Changing a minibinder against an archease domain-containing protein

The target is an archease domain-containing protein from Ignavibacteria.

Target sequence: MELRLLEHPADVGIEINASSLKEAFEAAARGMMSIIVEDLPPDGTKTPTHLIRSIEVDGIDGENLLVNWLSEVLYLYDAEKLITVRADITGFTATSLRAMLHLEQLHPAVHHPRLDVKAVTYHQIVAEVGETSARVRVFFDI

Starting minibinder sequence: QRLLTFEEMAEALEETNGEDAEEFEEYAEALASAGITIRIYVPDDTDESEIARLAQAFLRFLESIAERRQ

All structures and binding effects described here are predicted by computation, and none is measured.

The first trial makes the change Y41R. The binder's Tyr41 sits in a strand, where it forms a backbone hydrogen bond with the target's Gly13 and rests against Gly13 and Phe139. Predicted binding is far weaker, and the starting design remains the baseline. With Arg41, no reliable bound arrangement emerges. Glycine has no side chain and leaves room for a flat ring to lie over the backbone, a space that a flexible, charged arginine probably fills poorly.

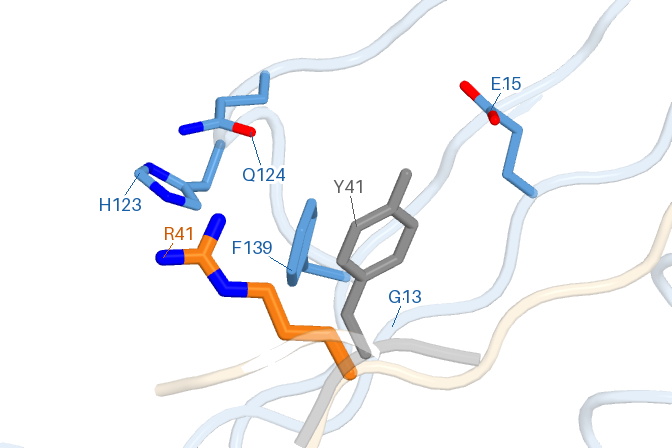
Y41R is shown near the target's Gly13, Glu15 and Phe139, with the old side chain in gray, the new one in orange and target residues in blue. Dashes in these pictures mark polar contacts in a single prediction; only those that persist from model to model count as bonds in the text.

Next comes T46S, at a binder loop position where threonine has no lasting contact with the target. The score is about the same, so the baseline stands. Ser46 also stays clear of the target, and losing a methyl group here seems to matter little.

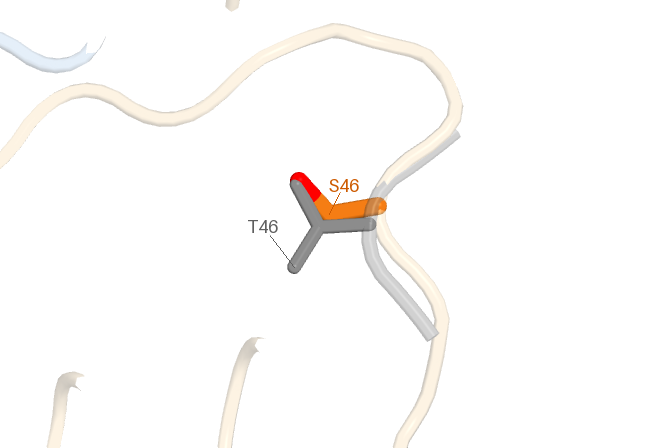
T46S is shown with no target residue close enough to draw.

The third trial is I38L/R68S. Ile38, in the binder's strand, lies against the target's Ile16. Arg68, in its third helix, forms salt bridges with the target's Glu26 and Asp88, hydrogen-bonds to the backbone of Ala87, and touches the like-charged Arg86. The pair is inferior by the score and is dropped. Leu38 shifts toward the target's Ile14, while Ser68 only grazes its Asp43. Either altered packing or the lost salt bridges could be responsible.

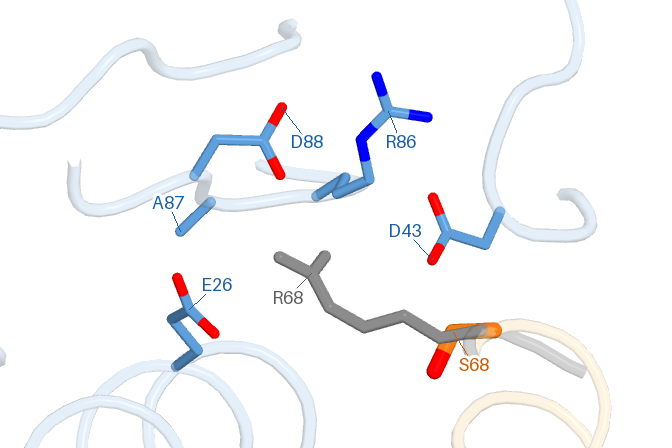
R68S is shown with the target's Glu26, Asp43, Arg86, Ala87 and Asp88.

In I36V/E67K, the binder's loop residue Ile36 starts against the target's Ala18, and its helical Glu67 just brushes the target's Pro42. Predicted binding is essentially unchanged, and neither change is kept. Val36 makes only glancing contact with the target's Asn17 and Ala18, and Lys67 finds no steady partner. Both positions appear peripheral, although opposing effects could cancel.

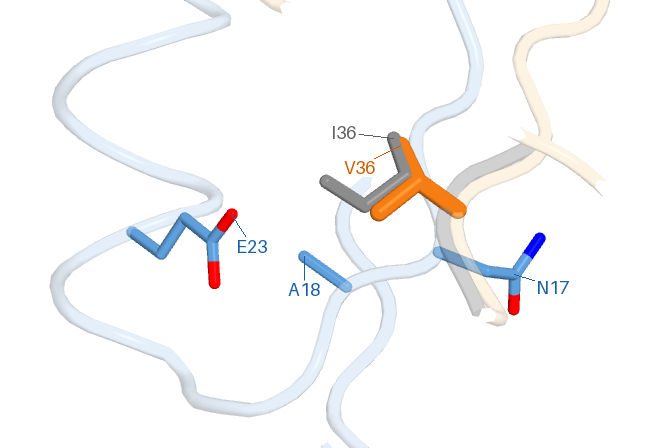
I36V is shown beside the target's Asn17, Ala18 and Glu23.

Y41H/A57F replaces the binder ring that covers the target's Gly13 and Phe139, along with a small alanine in the third helix that touches the target's Arg114. Predicted binding is much weaker, and both changes are discarded. The design has no dependable placement on the target. Histidine may be too polar for its site, or phenylalanine too bulky for its own; this trial cannot separate the two.

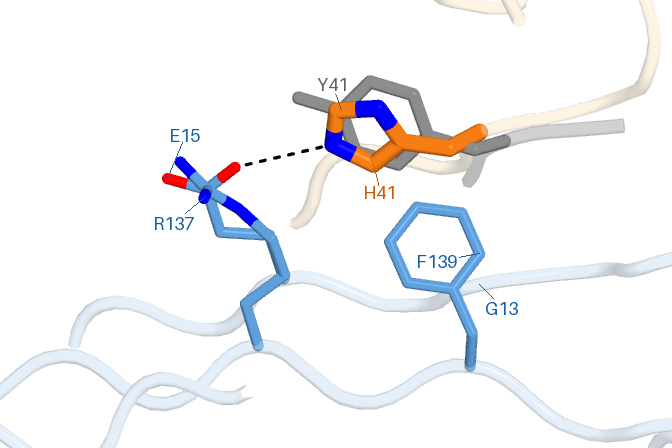
Y41H is shown with the target's Gly13, Glu15, Arg137 and Phe139.

The following trial is E48P/R68E. Glu48, in the binder's third helix, has no steady target contact, while Arg68 pairs with the target's Glu26 and Asp88. The result is level with the baseline by the score and is not carried forward. Pro48 stays off the target, but Glu68 makes a new salt bridge with the target's Arg30. This patch carries both charges, which may explain how a reversal can be tolerated: one ionic partner takes the place of others.

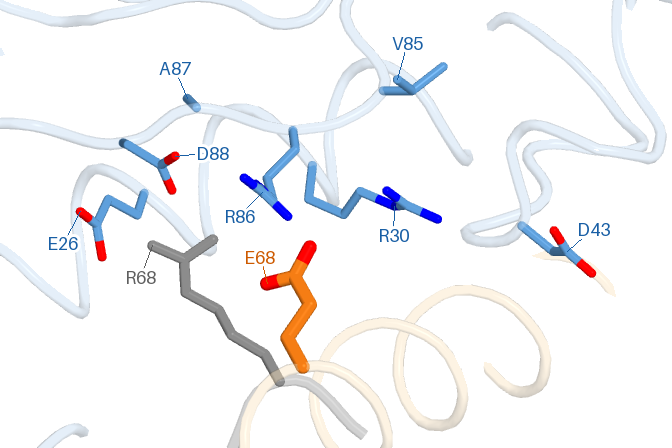
R68E is shown among the target's Glu26, Arg30, Arg86 and Asp88.

Y41F removes just the hydroxyl from the binder's tyrosine over the target's Gly13 and Phe139. Predicted binding is stronger, and this design becomes the baseline. Phe41 keeps the same backbone hydrogen bond and packing partners, so the contacts alone do not explain the gain. Plausibly the site suits a wholly nonpolar ring, since a hydroxyl that gives up water without finding a partner carries a cost.

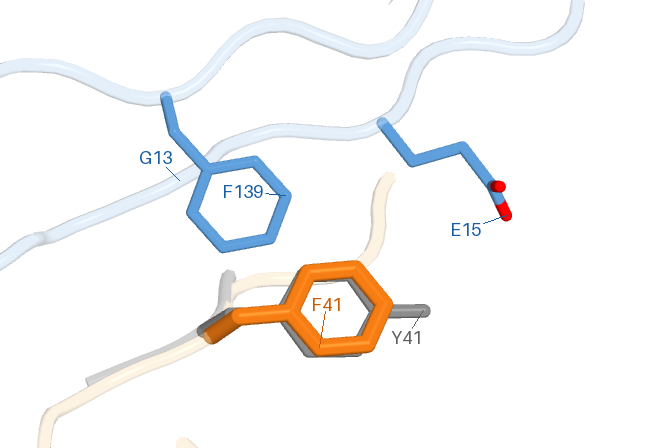
Y41F is shown with the target's Gly13, Glu15 and Phe139.

T37H/F58Y alters both the binder's strand and its third helix. Thr37 hydrogen-bonds to the target's Asn17 through the backbone and through a second bond, while Phe58 nestles against the target's Ile14 and Ile35. By the score the pair is inferior, leaving the baseline in place. His37 retains only the backbone bond, and Tyr58 has no stable target contact. The missing hydrogen bond and a hydroxyl brought to a hydrophobic patch are both possible causes.

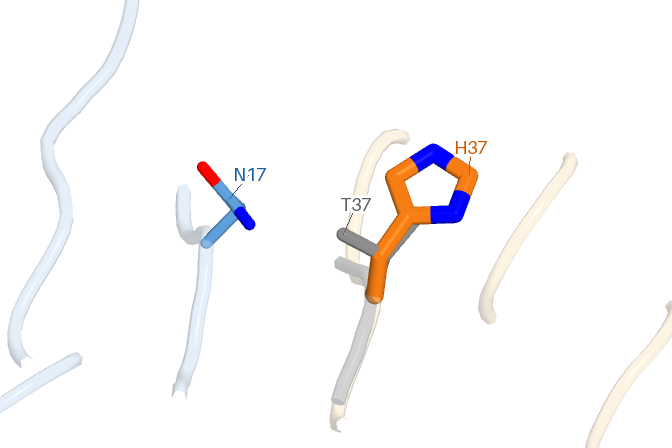
T37H is shown next to the target's Asn17.

I38L is now tried alone, at the binder strand position that leans on the target's Ile16. Predicted binding is weaker, so Ile38 stays. Leu38 merely skims the target's Glu15 and Ile16. Isoleucine branches close to the backbone, which favors strands and probably fits this surface more snugly. The change may therefore account for some or all of the loss with I38L/R68S.

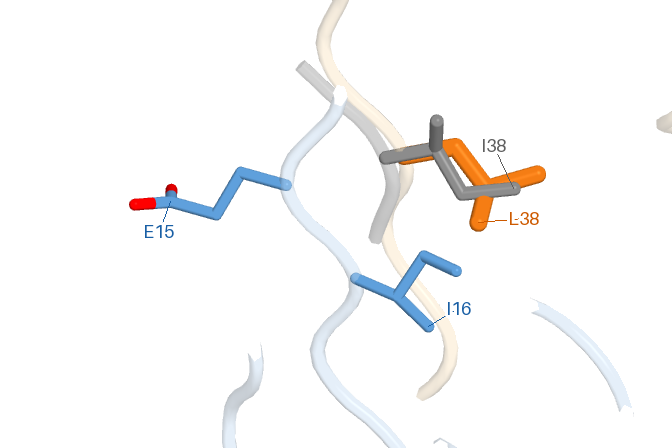
I38L is shown with the target's Glu15 and Ile16.

T46S returns, this time on the Phe41 baseline, where the binder's Thr46 still has no regular target partner. The score is again about even, and the change is set aside. Ser46 makes no steady contact either, consistent with a position outside the interface.

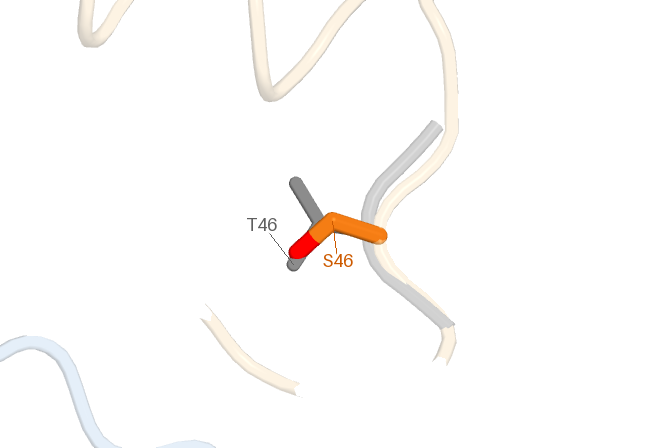
T46S is shown without target residues, as none lies near enough.

With F41H, histidine replaces the binder's phenylalanine on the target's Gly13 and Phe139. The design is far inferior by the score, and Phe41 is retained. His41 keeps the backbone hydrogen bond and both packing partners, so the difference likely lies in the ring itself, which is smaller and more polar. Histidine at this position could thus be enough to explain the Y41H/A57F result.

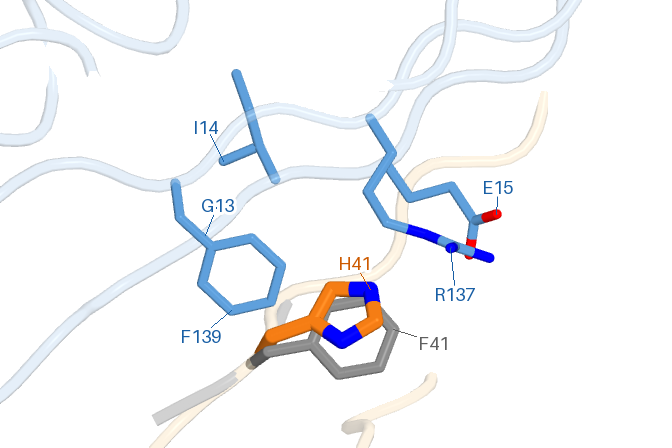
F41H is shown with the target's Gly13, Ile14, Glu15, Arg137 and Phe139.

The next trial combines T46S/S64G. The binder's Thr46 is away from the target, whereas Ser64, in the third helix, touches and hydrogen-bonds to the target's Arg30. Predicted binding is stronger, and both changes enter the baseline. Gly64 only lightly meets the target's Arg30 and Pro42, but contacts appear elsewhere, including binder Ile40 with target Val12 and binder Ala57 with target Ile35. Because T46S alone made little difference on the same baseline, S64G is the likely source of the gain. Removing the side chain may let the helix settle more comfortably, outweighing the lost hydrogen bond.

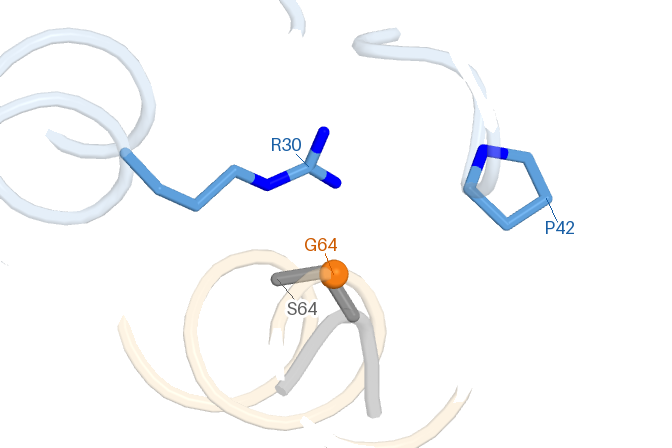
S64G is shown near the target's Arg30 and Pro42.

R60K exchanges one positive residue for another in the binder's third helix, where Arg60 has a hydrogen bond involving the backbone with the target's Arg30. Predicted binding is far weaker, and the baseline holds. Lys60 keeps that bond, but binder Ala57 loses target Ile35, binder Phe61 loses its hydrogen bond with target Ser34, and binder Arg39 comes near the like-charged target Arg137. Arginine's broad, flat tip may help position the helix in a way that charge alone cannot.

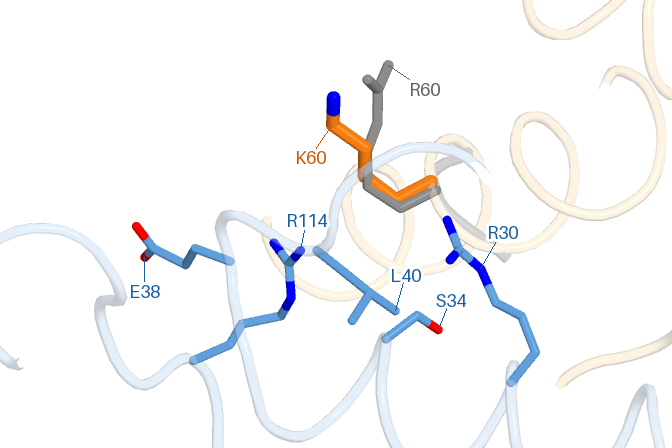
R60K is shown with the target's Arg30, Ser34, Glu38, Leu40 and Arg114.

I40Y puts an aromatic ring in the binder's strand, where Ile40 sits against the target's Val12. This design is much inferior by the score and is not kept. Tyr40 reaches the target's Ile14 and hydrogen-bonds to its Ser34, while the binder's Ala57, Phe61 and Glu67 each lose a contact. The larger side chain probably crowds the space between strand and helix, costing more than its new bond returns.

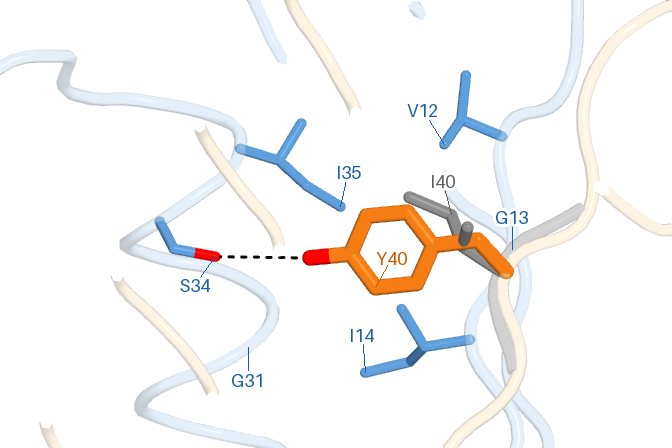
I40Y is shown with the target's Val12, Ile14, Ser34 and Ile35.

A57I enlarges the binder helix residue that touches the target's Ile35 and Arg114. The prediction is for weaker binding, so alanine remains. Ile57 keeps both partners and adds the target's Leu115, but the binder's Leu54 loses Leu115, and its Arg60 and Phe61 lose hydrogen bonds. Extra bulk seems to displace the helix, which would also fit the earlier design containing A57F.

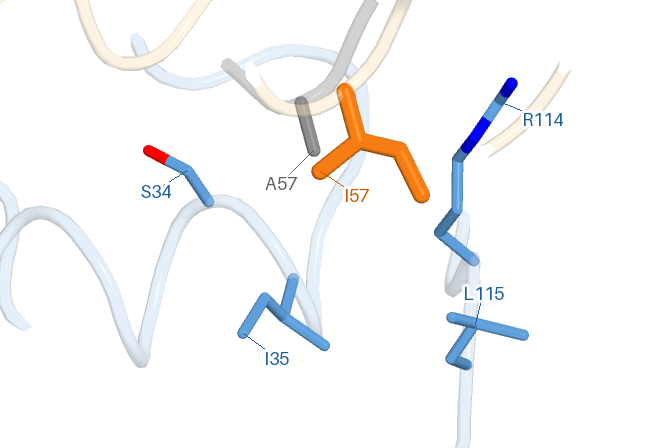
A57I is shown with the target's Ser34, Ile35, Arg114 and Leu115.

R68D places a short acid where the binder's Arg68 bridges to the target's Glu26 and Asp88 and bonds to the Ala87 backbone. It proves inferior by the score, and the baseline is unchanged. Asp68 makes only faint contact with the target's Pro42 and Arg86, and several contacts along the binder helix disappear. Unlike glutamate earlier, aspartate forms no salt bridge with the target's Arg30, suggesting that this position needs enough length to reach a charged partner.

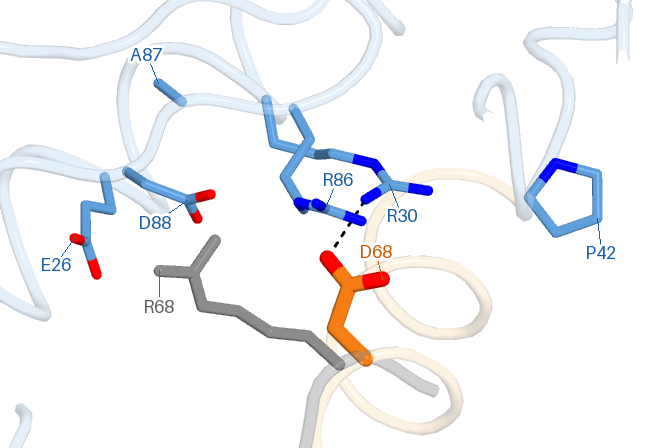
R68D is shown with the target's Glu26, Arg30, Pro42, Arg86 and Asp88.

At the binder's N terminus, Q1K replaces a glutamine that hydrogen-bonds to the target's Asp11 and His123 and lies against Asp11 and Phe139. Predicted binding is weaker, and Gln1 stays. Lys1 touches all three residues and gains a salt bridge with Asp11, but the His123 hydrogen bond is gone. An amide can both donate and accept hydrogen bonds, which may serve this site better than a charge.

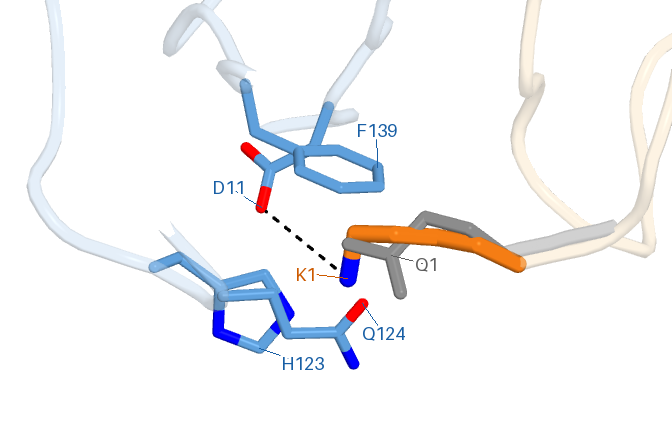
Q1K is shown with the target's Asp11, His123, Gln124 and Phe139.

E63I changes a glutamate in the binder's third helix that rests on the target's Pro42. By the score the result is far inferior, and it is discarded. Ile63 has no steady target contact, and the binder's Ile40, Ala57 and Arg60 lose contacts too. Isoleucine is shorter and branches near the backbone, so it may both miss the proline and disturb how the helix sits.

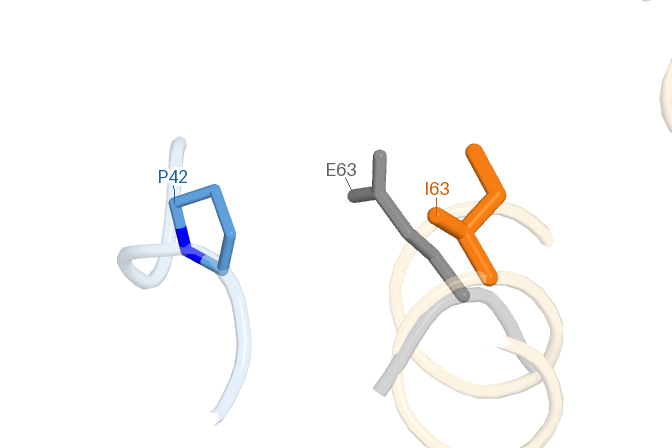
E63I is shown near the target's Pro42.

R53M acts earlier in the same helix, where the binder's Arg53 has a hydrogen bond involving the backbone with the target's Arg114. Predicted binding is stronger, making this the new baseline. Met53 gives up that bond and packs against the target's Arg114 and Leu115, while binder Ala57 loses its contact with target Ile35. A flexible, nonpolar chain probably suits the leucine and the hydrocarbon stem of Arg114, and it also removes a positive charge from beside that arginine.

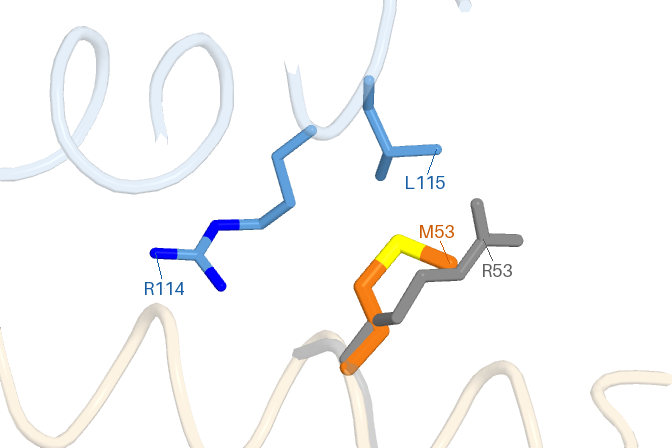
R53M is shown with the target's Arg114 and Leu115.

This design, carrying Y41F/T46S/R53M/S64G, is the best overall. Its predicted binding is far stronger than that of the start, and its interface is modelled with confidence.

Final sequence: QRLLTFEEMAEALEETNGEDAEEFEEYAEALASAGITIRIFVPDDSDESEIAMLAQAFLRFLEGIAERRQ

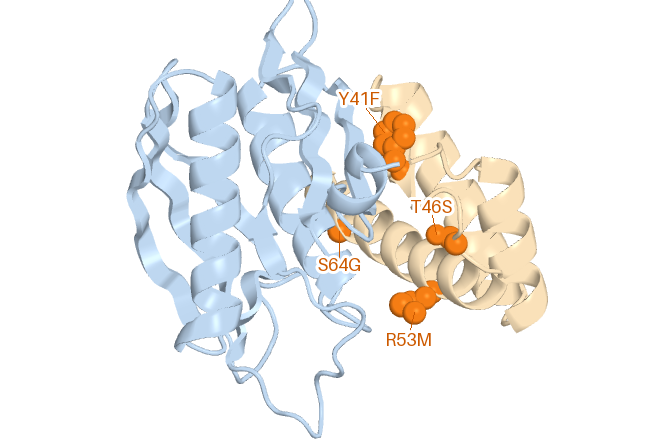
The final complex is shown with the target in pale blue, the binder in pale orange and the side chains that differ from the start as orange spheres.

For this target, the predictions favor a binder that pairs a strand with the target's Gly13, Glu15 and Asn17, through backbone bonds from binder positions 41, 39 and 37. Position 41 does best with a nonpolar aromatic ring over the target's Gly13 and Phe139, and poorly with histidine or arginine. Isoleucine is preferred to leucine at 38 and to tyrosine at 40. The binder's Thr37 and Arg39 add polar links to the target's Asn17 and Glu15, though neither is tested alone, and its Gln1 is favored over lysine beside the target's Asp11 and His123.

Along the binder's third helix, the predictions favor methionine at 53 against the target's Arg114 and Leu115, small residues at 57 and probably 64, arginine at 60 and glutamate at 63. The binder's Phe61, never varied, packs broadly across the target's Ile14, Ile16, Ala27, Arg30 and Gly31. Position 68 appears to need a long, charged side chain that can reach a partner, while 46 accepts threonine or serine. The things to avoid are added bulk where the helix sits close to the target, polar groups on the ring at 41, and changes that gain one local contact while loosening several others.